# Mutating an antibody Fv against a cyanobacterial mRNA interferase

Our target is an mRNA interferase from Cyanophyceae: MMEKIGEQKMNNPKRGEVWLVQLDPTRGQEIKKTRPAVVISSNLFSSVSVRIIIPVAKWQSKFQNRPCMISIPKTDENSLDNDYAGNVLQVRSIANERFVKYLGQVSNPILEELLAGLIICIDYHVDS

We start from this antibody Fv, numbered sequentially along each chain: VH: EVQLQQSGPELVKPGASVKMSCKASGYDFEGYELHWVKQKPGQGLEWIGYIFERRREIKYNEKFKGKATLTSDKSSSTAYMELSSLTSEDSAVYYCARLENIFYWGQGTLVTVSA VL: DIVMTQSPATLSVTPGDRVSLSCRASQSLDKEVHWYRQKSHESPRLLIKYANRLLSGIPSRFSGSGSGSDFTLSINSVEPEDVGVYYCQNYEYYPITFGSGTKLEIK

The two are predicted to dock like this:
């Protein structure tokens, strides 16, 4: 029985990892097609067959004015082919079967920026 | 600049063990699989396995289970391979390699098993 | 294990010749095949990844083609520095396997 290369990683996408994901079907302005995304869900829930992800879009200058668009420069670690932005408004719970290809990982600082952006965009306050 | 710098040649006796190293620089060592490949003199290439530090993942070619042991040290960005119970069949050049995105190969470590 | 069968084992050519190196997989692969050249006393060097993607810095006389079980590396005008052993690599299924190699030499 031959095992496909990388198949074991698809069973357990982990927090901080960058994956190509299949997002279709979608509606409206939801990000569609197969796109890179960052897994942000806790590894404590790895037995559940869904992951919370933030999809990315290629960086554009217009994103500088949007608090929901978090800069993710390309690095050897994340294997992205361009500078990207994490679109935290497009945060999504997806089934593990939607994961297509492991690409790499973001740094801890980038992961923290994504989470901070999400907290701002959902208007969460810790001091209440 | 990415570099994979391997330890020097080893002359060892049958039945002994040898541990060789592969020091990575110029990229995020723990974020990529680090593979090992054997090449006997004048022969082709044979994959041994890989170690993936961040995922704590190790995979072996079945042919090398029990022969090779892969470890790593993320603080020094160094991967290690230990070969046990050496025989003349283990005499070869051993490469470490990164086999994704930008591919890099170390310079090889020559192991000679001689009575 | 996937067996990668390369032919011919040795190819003796004159500079300027167009050559084709064959690599046949024992099972159909989805273009997860890479090509390397290894010169005497050197590490392998990647030339082509995913069957047909030529790496930056590799001369344009090199090209790759194929799908399924049949893959080809072509050199459209061989130069003396092209001598070496060429290996194809299965990168789709574990274990990773390499062909036995094609030695390219100048007459």

Every structure and outcome here is a model's prediction, and none comes from an experiment.

## Trial 1: asparagine in place of heavy-chain Tyr32, tryptophan in place of Arg55

With Asn32 and Trp55 in place, the binder is predicted to underperform the baseline, our best design so far and for now the starting antibody. Tyr32 lies against target Glu77 and hydrogen-bonds to the backbone there and at Asp76. Heavy-chain Arg55 touches target Lys9, bonds to the Asn12 backbone and forms a salt bridge with Glu17. The variant cannot be placed reliably, so we can only suspect that these polar links are missed.

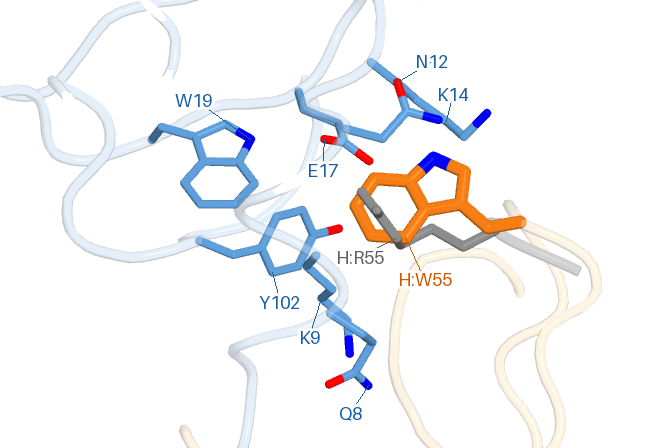
Tryptophan (orange) in place of heavy-chain Arg55 (gray) is overlaid on the baseline pose, with target residues including Lys9, Asn12 and Glu17 in blue. Each close-up shows one of several predicted models, with close polar atoms joined by dashes; only those that persist from model to model count as bonds in the text.

## Trial 2: methionine in place of heavy-chain Phe52, tryptophan in place of light-chain Tyr93

Predicted affinity stays about level with the baseline. Methionine rests on target Lys9 as phenylalanine does, while tryptophan keeps target Met2 and Lys4 and adds Glu3. Heavy-chain Tyr32 loses its bonds to the target backbone, so gains and losses may cancel. We keep neither mutation.

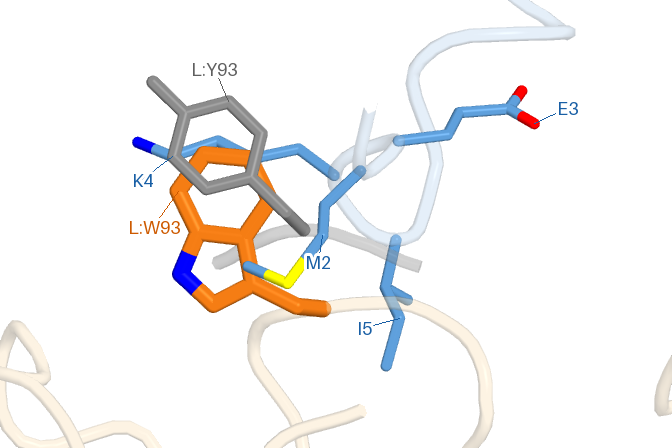
Tryptophan in place of light-chain Tyr93 appears with target Met2 through Ile5.

## Trial 3: leucine in place of heavy-chain Arg54, threonine in place of light-chain Tyr94

Carrying Leu54 and Thr94, the modelled complex appears less stable than the baseline. Arg54 hydrogen-bonds to target Gln105, while light-chain Tyr94 lies along target Glu3 to Ile5 and bonds to Gln8 and the Gly6 backbone. Leucine's side chain cannot hydrogen-bond and threonine has little reach, but with the new pose uncertain, either could be responsible.

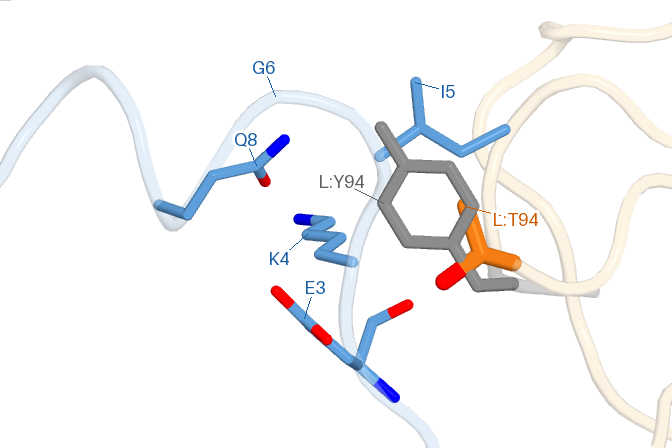
Threonine in place of light-chain Tyr94 is overlaid on the baseline pose beside target Glu3 through Gly6 and Gln8.

## Trial 4: aspartate in place of heavy-chain Phe52, threonine in place of Ile102

With Asp52 and Thr102, the binder is predicted to outperform the baseline. Where phenylalanine only leans on target Lys9, aspartate makes a salt bridge. Where isoleucine has no lasting contact, threonine hydrogen-bonds to target Glu77. Heavy-chain Glu33 also gains a bond to target Gln8. Giving charged target residues polar partners plausibly helps, though we cannot divide the credit. Both mutations enter the baseline.

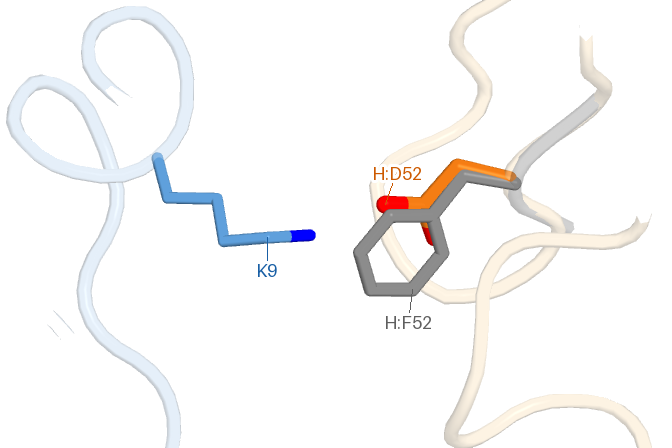
Aspartate in place of heavy-chain Phe52 appears with target Lys9, the old binder overlaid on the new pose.

## Trial 5: glutamine in place of heavy-chain Glu33, arginine in place of light-chain Tyr94

Predicted affinity falls far below the baseline. Glutamine removes the charge that Glu33 pairs with target Lys9. Arginine brings a positive charge to where the tyrosine ring covers target Glu3, Lys4, Ile5 and Gln8. We get no dependable structure, but both changes look unsuited to a lysine-bearing stretch.

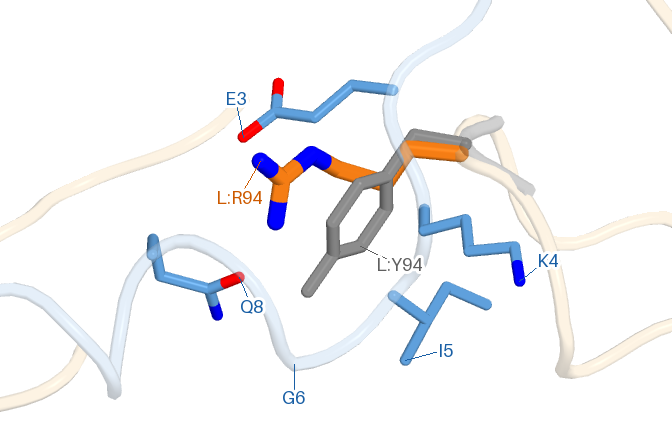
Arginine in place of light-chain Tyr94 is overlaid on the baseline pose near target Glu3, Lys4, Ile5 and Gln8.

## Trial 6: asparagine in place of heavy-chain Tyr50, leucine in place of Asn101

Carrying Asn50 and Leu101, the modelled complex appears about as stable as the baseline. Position 50 loses its hydrogen bond to target Gln8. Position 101 gives up bonds to target Ser79 and the backbone of Glu77 and Leu103, and now nestles against Glu77 and Gly104. Perhaps packing compensates, or those bonds contribute little. The baseline stands.

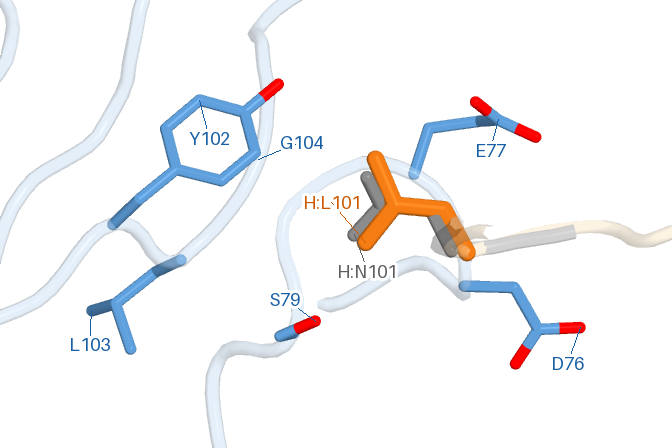
Leucine in place of heavy-chain Asn101 appears with target Glu77, Ser79, Leu103 and Gly104.

## Trial 7: phenylalanine in place of heavy-chain Arg55, tyrosine in place of Glu57

With Phe55 and Tyr57, the binder is predicted to fall far short of the baseline. Arg55 ties together target Asn12 and Glu17 while lying against Lys9 and Lys14, and heavy-chain Glu57 touches target Gln8. Phenylalanine cannot supply arginine's polar links. That is a plausible cost, although the model settles on no clear arrangement.

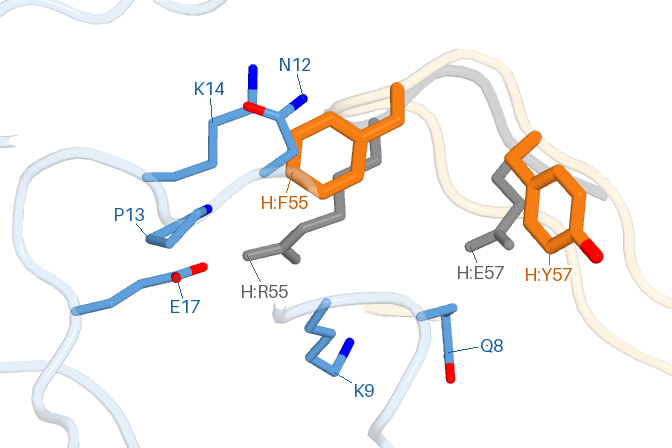
Phenylalanine and tyrosine in place of heavy-chain Arg55 and Glu57 are overlaid on the baseline pose near target Gln8, Lys9 and Glu17.

## Trial 8: leucine in place of heavy-chain Arg54, lysine in place of Arg55

Computed affinity is greatly diminished versus the baseline. Notice that lysine keeps the positive charge. It lacks arginine's broad, flat head, which may be needed to reach target Asn12 and Glu17 together. But leucine also replaces an arginine resting on target Lys14, and the variant's placement is too doubtful to tell us more.

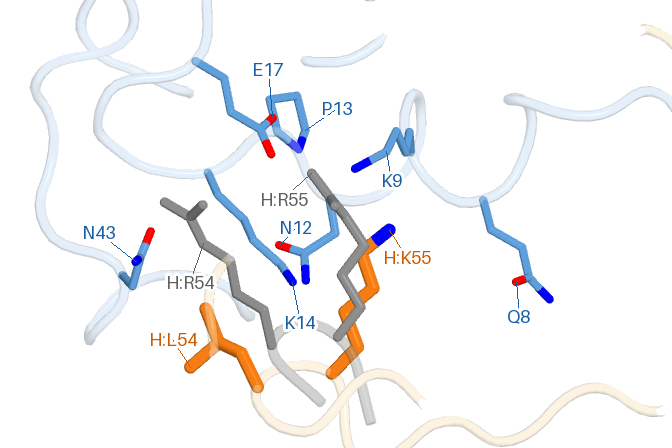
Leucine and lysine in place of heavy-chain Arg54 and Arg55 appear with target Asn12, Lys14 and Glu17.

## Trial 9: arginine in place of light-chain Tyr91, threonine in place of Tyr93

Carrying Arg91 and Thr93, the modelled complex appears less stable than the baseline. Tyr91 sits against target Ile5, which arginine only grazes. Threonine keeps target Met2 and Lys4 and adds Glu3. Poorer cover for the hydrophobic Ile5 is a reasonable guess, though losing the second ring may matter too.

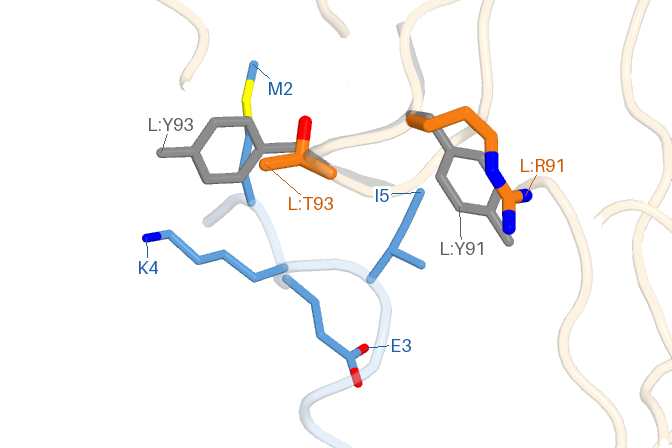
Arginine and threonine in place of light-chain Tyr91 and Tyr93 appear with target Met2 through Ile5.

## Trial 10: histidine in place of heavy-chain Arg98, threonine in place of light-chain Ser56

With His98 and Thr56, the binder is predicted to outperform the baseline. Histidine gives up arginine's salt bridge to target Glu77 and finds no steady partner. Threonine, however, hydrogen-bonds to target Asp76, which serine hardly reaches, and heavy-chain Thr102 settles against both acidic residues. A closer fit to this loop may outweigh the lost bridge. We carry both mutations forward.

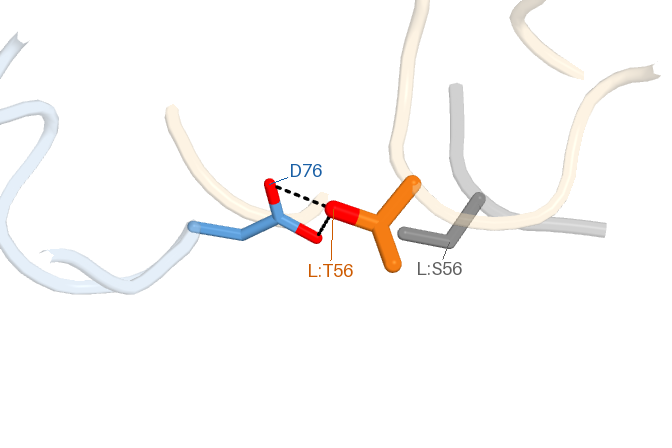
Threonine in place of light-chain Ser56 appears with target Asp76.

## Trial 11: tyrosine in place of heavy-chain Glu33, valine in place of light-chain Gln27

Predicted affinity drops sharply from the baseline. Glu33 forms a salt bridge with target Lys9, and light-chain Gln27 touches target Met2. We have no trustworthy view of the new contacts, but tyrosine, like glutamine earlier, takes an acidic partner away from that lysine.

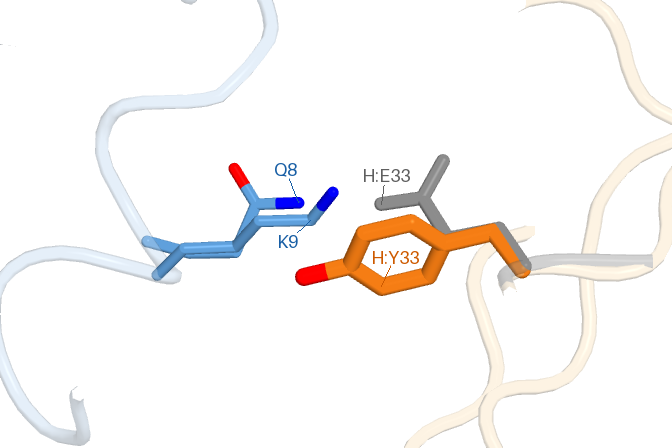
Tyrosine in place of heavy-chain Glu33 is overlaid on the baseline pose beside target Gln8 and Lys9.

## Trial 12: glutamine in place of heavy-chain Arg55, aspartate in place of Glu100

Carrying Gln55 and Asp100, the modelled complex appears far less stable than the baseline. Two salt bridges are at stake: the arginine's with target Glu17 and the glutamate's with target Lys9. Glutamine is neutral, and aspartate may be too short. With the pose unresolved, both explanations remain inferences.

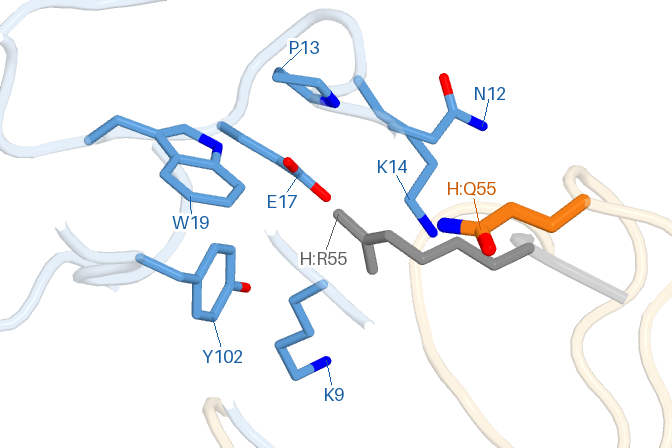
Glutamine in place of heavy-chain Arg55 appears with target Lys9, Asn12, Lys14 and Glu17.

## Trial 13: threonine in place of heavy-chain Arg55, alanine in place of Glu100

With Thr55 and Ala100, the binder is predicted to trail the baseline by a wide margin. Both side chains are now short and uncharged, so neither can form the salt bridges to target Glu17 and Lys9. That probably contributes, though no convincing structure emerges.

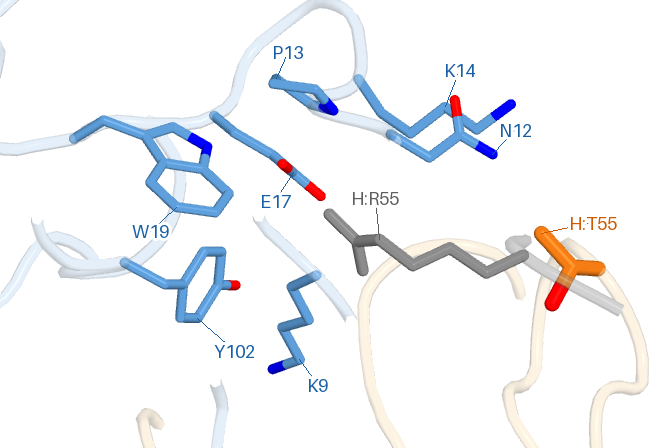
Threonine in place of heavy-chain Arg55 is overlaid on the baseline pose near target Lys9, Asn12 and Glu17.

## Trial 14: tyrosine in place of heavy-chain Glu57, tryptophan in place of Lys59

Expected affinity is much lower than the baseline's. Glu57 by now only brushes target Gln8, whereas heavy-chain Lys59 makes a salt bridge with target Glu3. Tryptophan cannot keep that pairing, and two bulky rings may crowd the site. The model cannot position the variant well enough to distinguish these ideas.

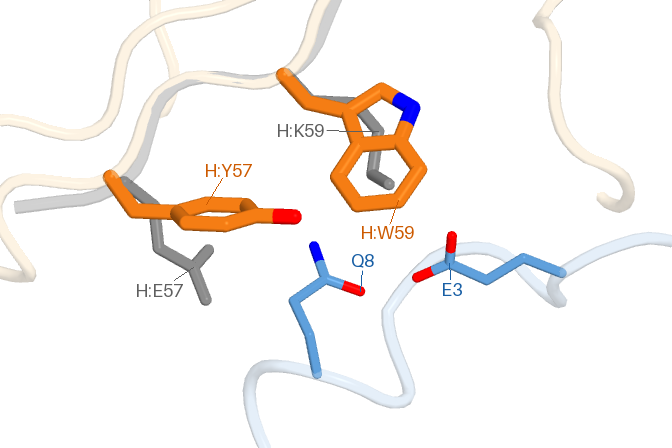
Tyrosine and tryptophan in place of heavy-chain Glu57 and Lys59 are overlaid on the baseline pose beside target Glu3 and Gln8.

## Trial 15: leucine in place of light-chain Glu92, aspartate in place of Tyr93

Carrying Leu92 and Asp93, the modelled complex appears much less stable than the baseline. Glu92 pairs with target Lys4 and bonds backbone to backbone with Ile5, while light-chain Tyr93 covers target Met2 and Lys4. The new geometry is uncertain, but losing both the charge pair and the ring could loosen this segment.

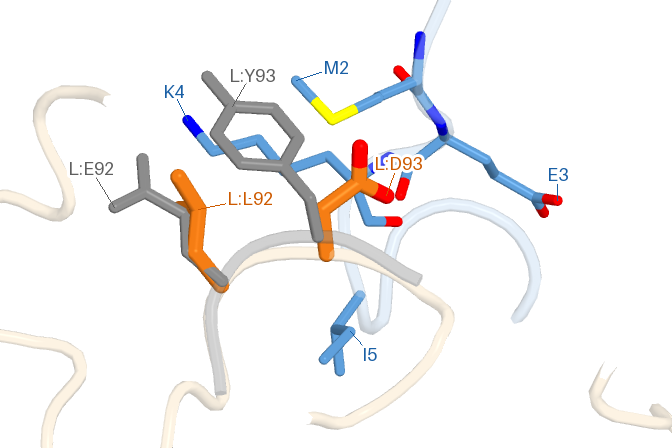
Leucine and aspartate in place of light-chain Glu92 and Tyr93 are overlaid on the baseline pose along target Met2 through Ile5.

## Trial 16: leucine in place of heavy-chain Arg54, tyrosine in place of Arg55

With Leu54 and Tyr55, the binder is predicted to underperform the baseline severely. In this baseline both arginines form salt bridges with target Glu17, and they hydrogen-bond to Gln105 and Asn12 respectively. We cannot read the variant's contacts reliably, but that acid presumably loses both partners.

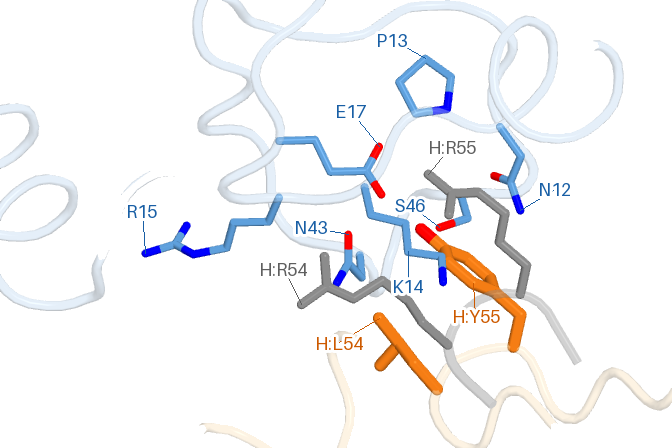
Leucine and tyrosine in place of heavy-chain Arg54 and Arg55 appear with target Asn12, Lys14 and Glu17.

## Trial 17: arginine in place of heavy-chain Tyr50, glycine in place of light-chain Leu55

Predicted affinity improves over the baseline. Arginine keeps tyrosine's hydrogen bond to target Gln8, and glycine loses leucine's contact with target Asp76, so the direct contacts do not explain the gain. Shifts elsewhere may contribute: heavy-chain Tyr32 meets target Glu77 and Gln105, and heavy-chain Glu33 regains its bond to target Gln8. We keep both mutations.

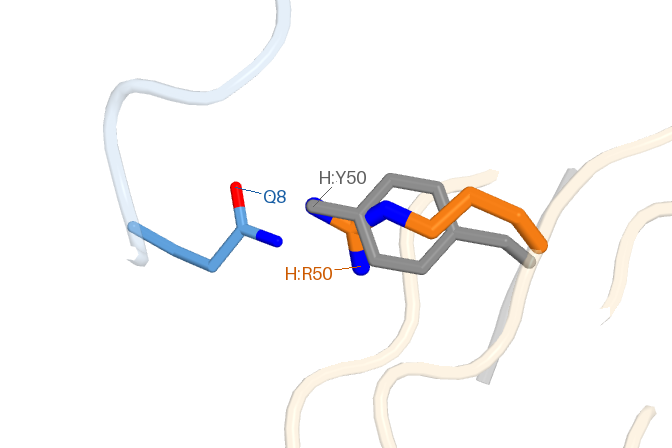
Arginine in place of heavy-chain Tyr50 appears with target Gln8.

## The mutations taken together

Our best design comes from trial 17. It carries heavy-chain Arg50, Asp52, His98 and Thr102 with light-chain Gly55 and Thr56. It is predicted to bind far better than the starting antibody, with moderate confidence in the modelled interface.

Here is its sequence: VH: EVQLQQSGPELVKPGASVKMSCKASGYDFEGYELHWVKQKPGQGLEWIGRIDERRREIKYNEKFKGKATLTSDKSSSTAYMELSSLTSEDSAVYYCAHLENTFYWGQGTLVTVSA VL: DIVMTQSPATLSVTPGDRVSLSCRASQSLDKEVHWYRQKSHESPRLLIKYANRLGTGIPSRFSGSGSGSDFTLSINSVEPEDVGVYYCQNYEYYPITFGSGTKLEIK

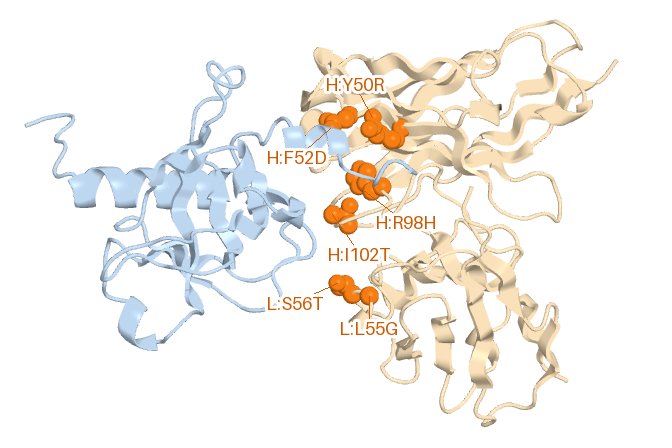
The whole final complex shows the target in pale blue, the binder in pale orange and the mutated side chains as orange spheres.

So what does this target want? Our mutations all come in pairs, so lessons about single positions are inferences.

The predictions most consistently favor arginine at heavy-chain 55, reaching target Glu17 and the Asn12 backbone, with heavy-chain Arg54 alongside. Every variant replacing it fares worse, even with lysine. Around target Gln8 and Lys9, they favor acids: heavy-chain Glu33 and Glu100 pair with the lysine, and heavy-chain Asp52 ends up bonded to the glutamine.

Along the target's N-terminal stretch, they favor light-chain aromatic rings at 91, 93 and 94, covering target Met2 through Ile5. Matching charges accompany them, light-chain Glu92 for target Lys4 and heavy-chain Lys59 for target Glu3. At target Asp76 and Glu77, small polar threonines at light-chain 56 and heavy-chain 102 each accompany a gain. Heavy-chain 50 and 101 appear more forgiving.

What the predictions tell us to avoid is stripping the charged partners from target Glu3, Lys4, Lys9 and Glu17, putting bulky aromatics at heavy-chain 55, 57 and 59, and trading those light-chain rings for small or charged side chains.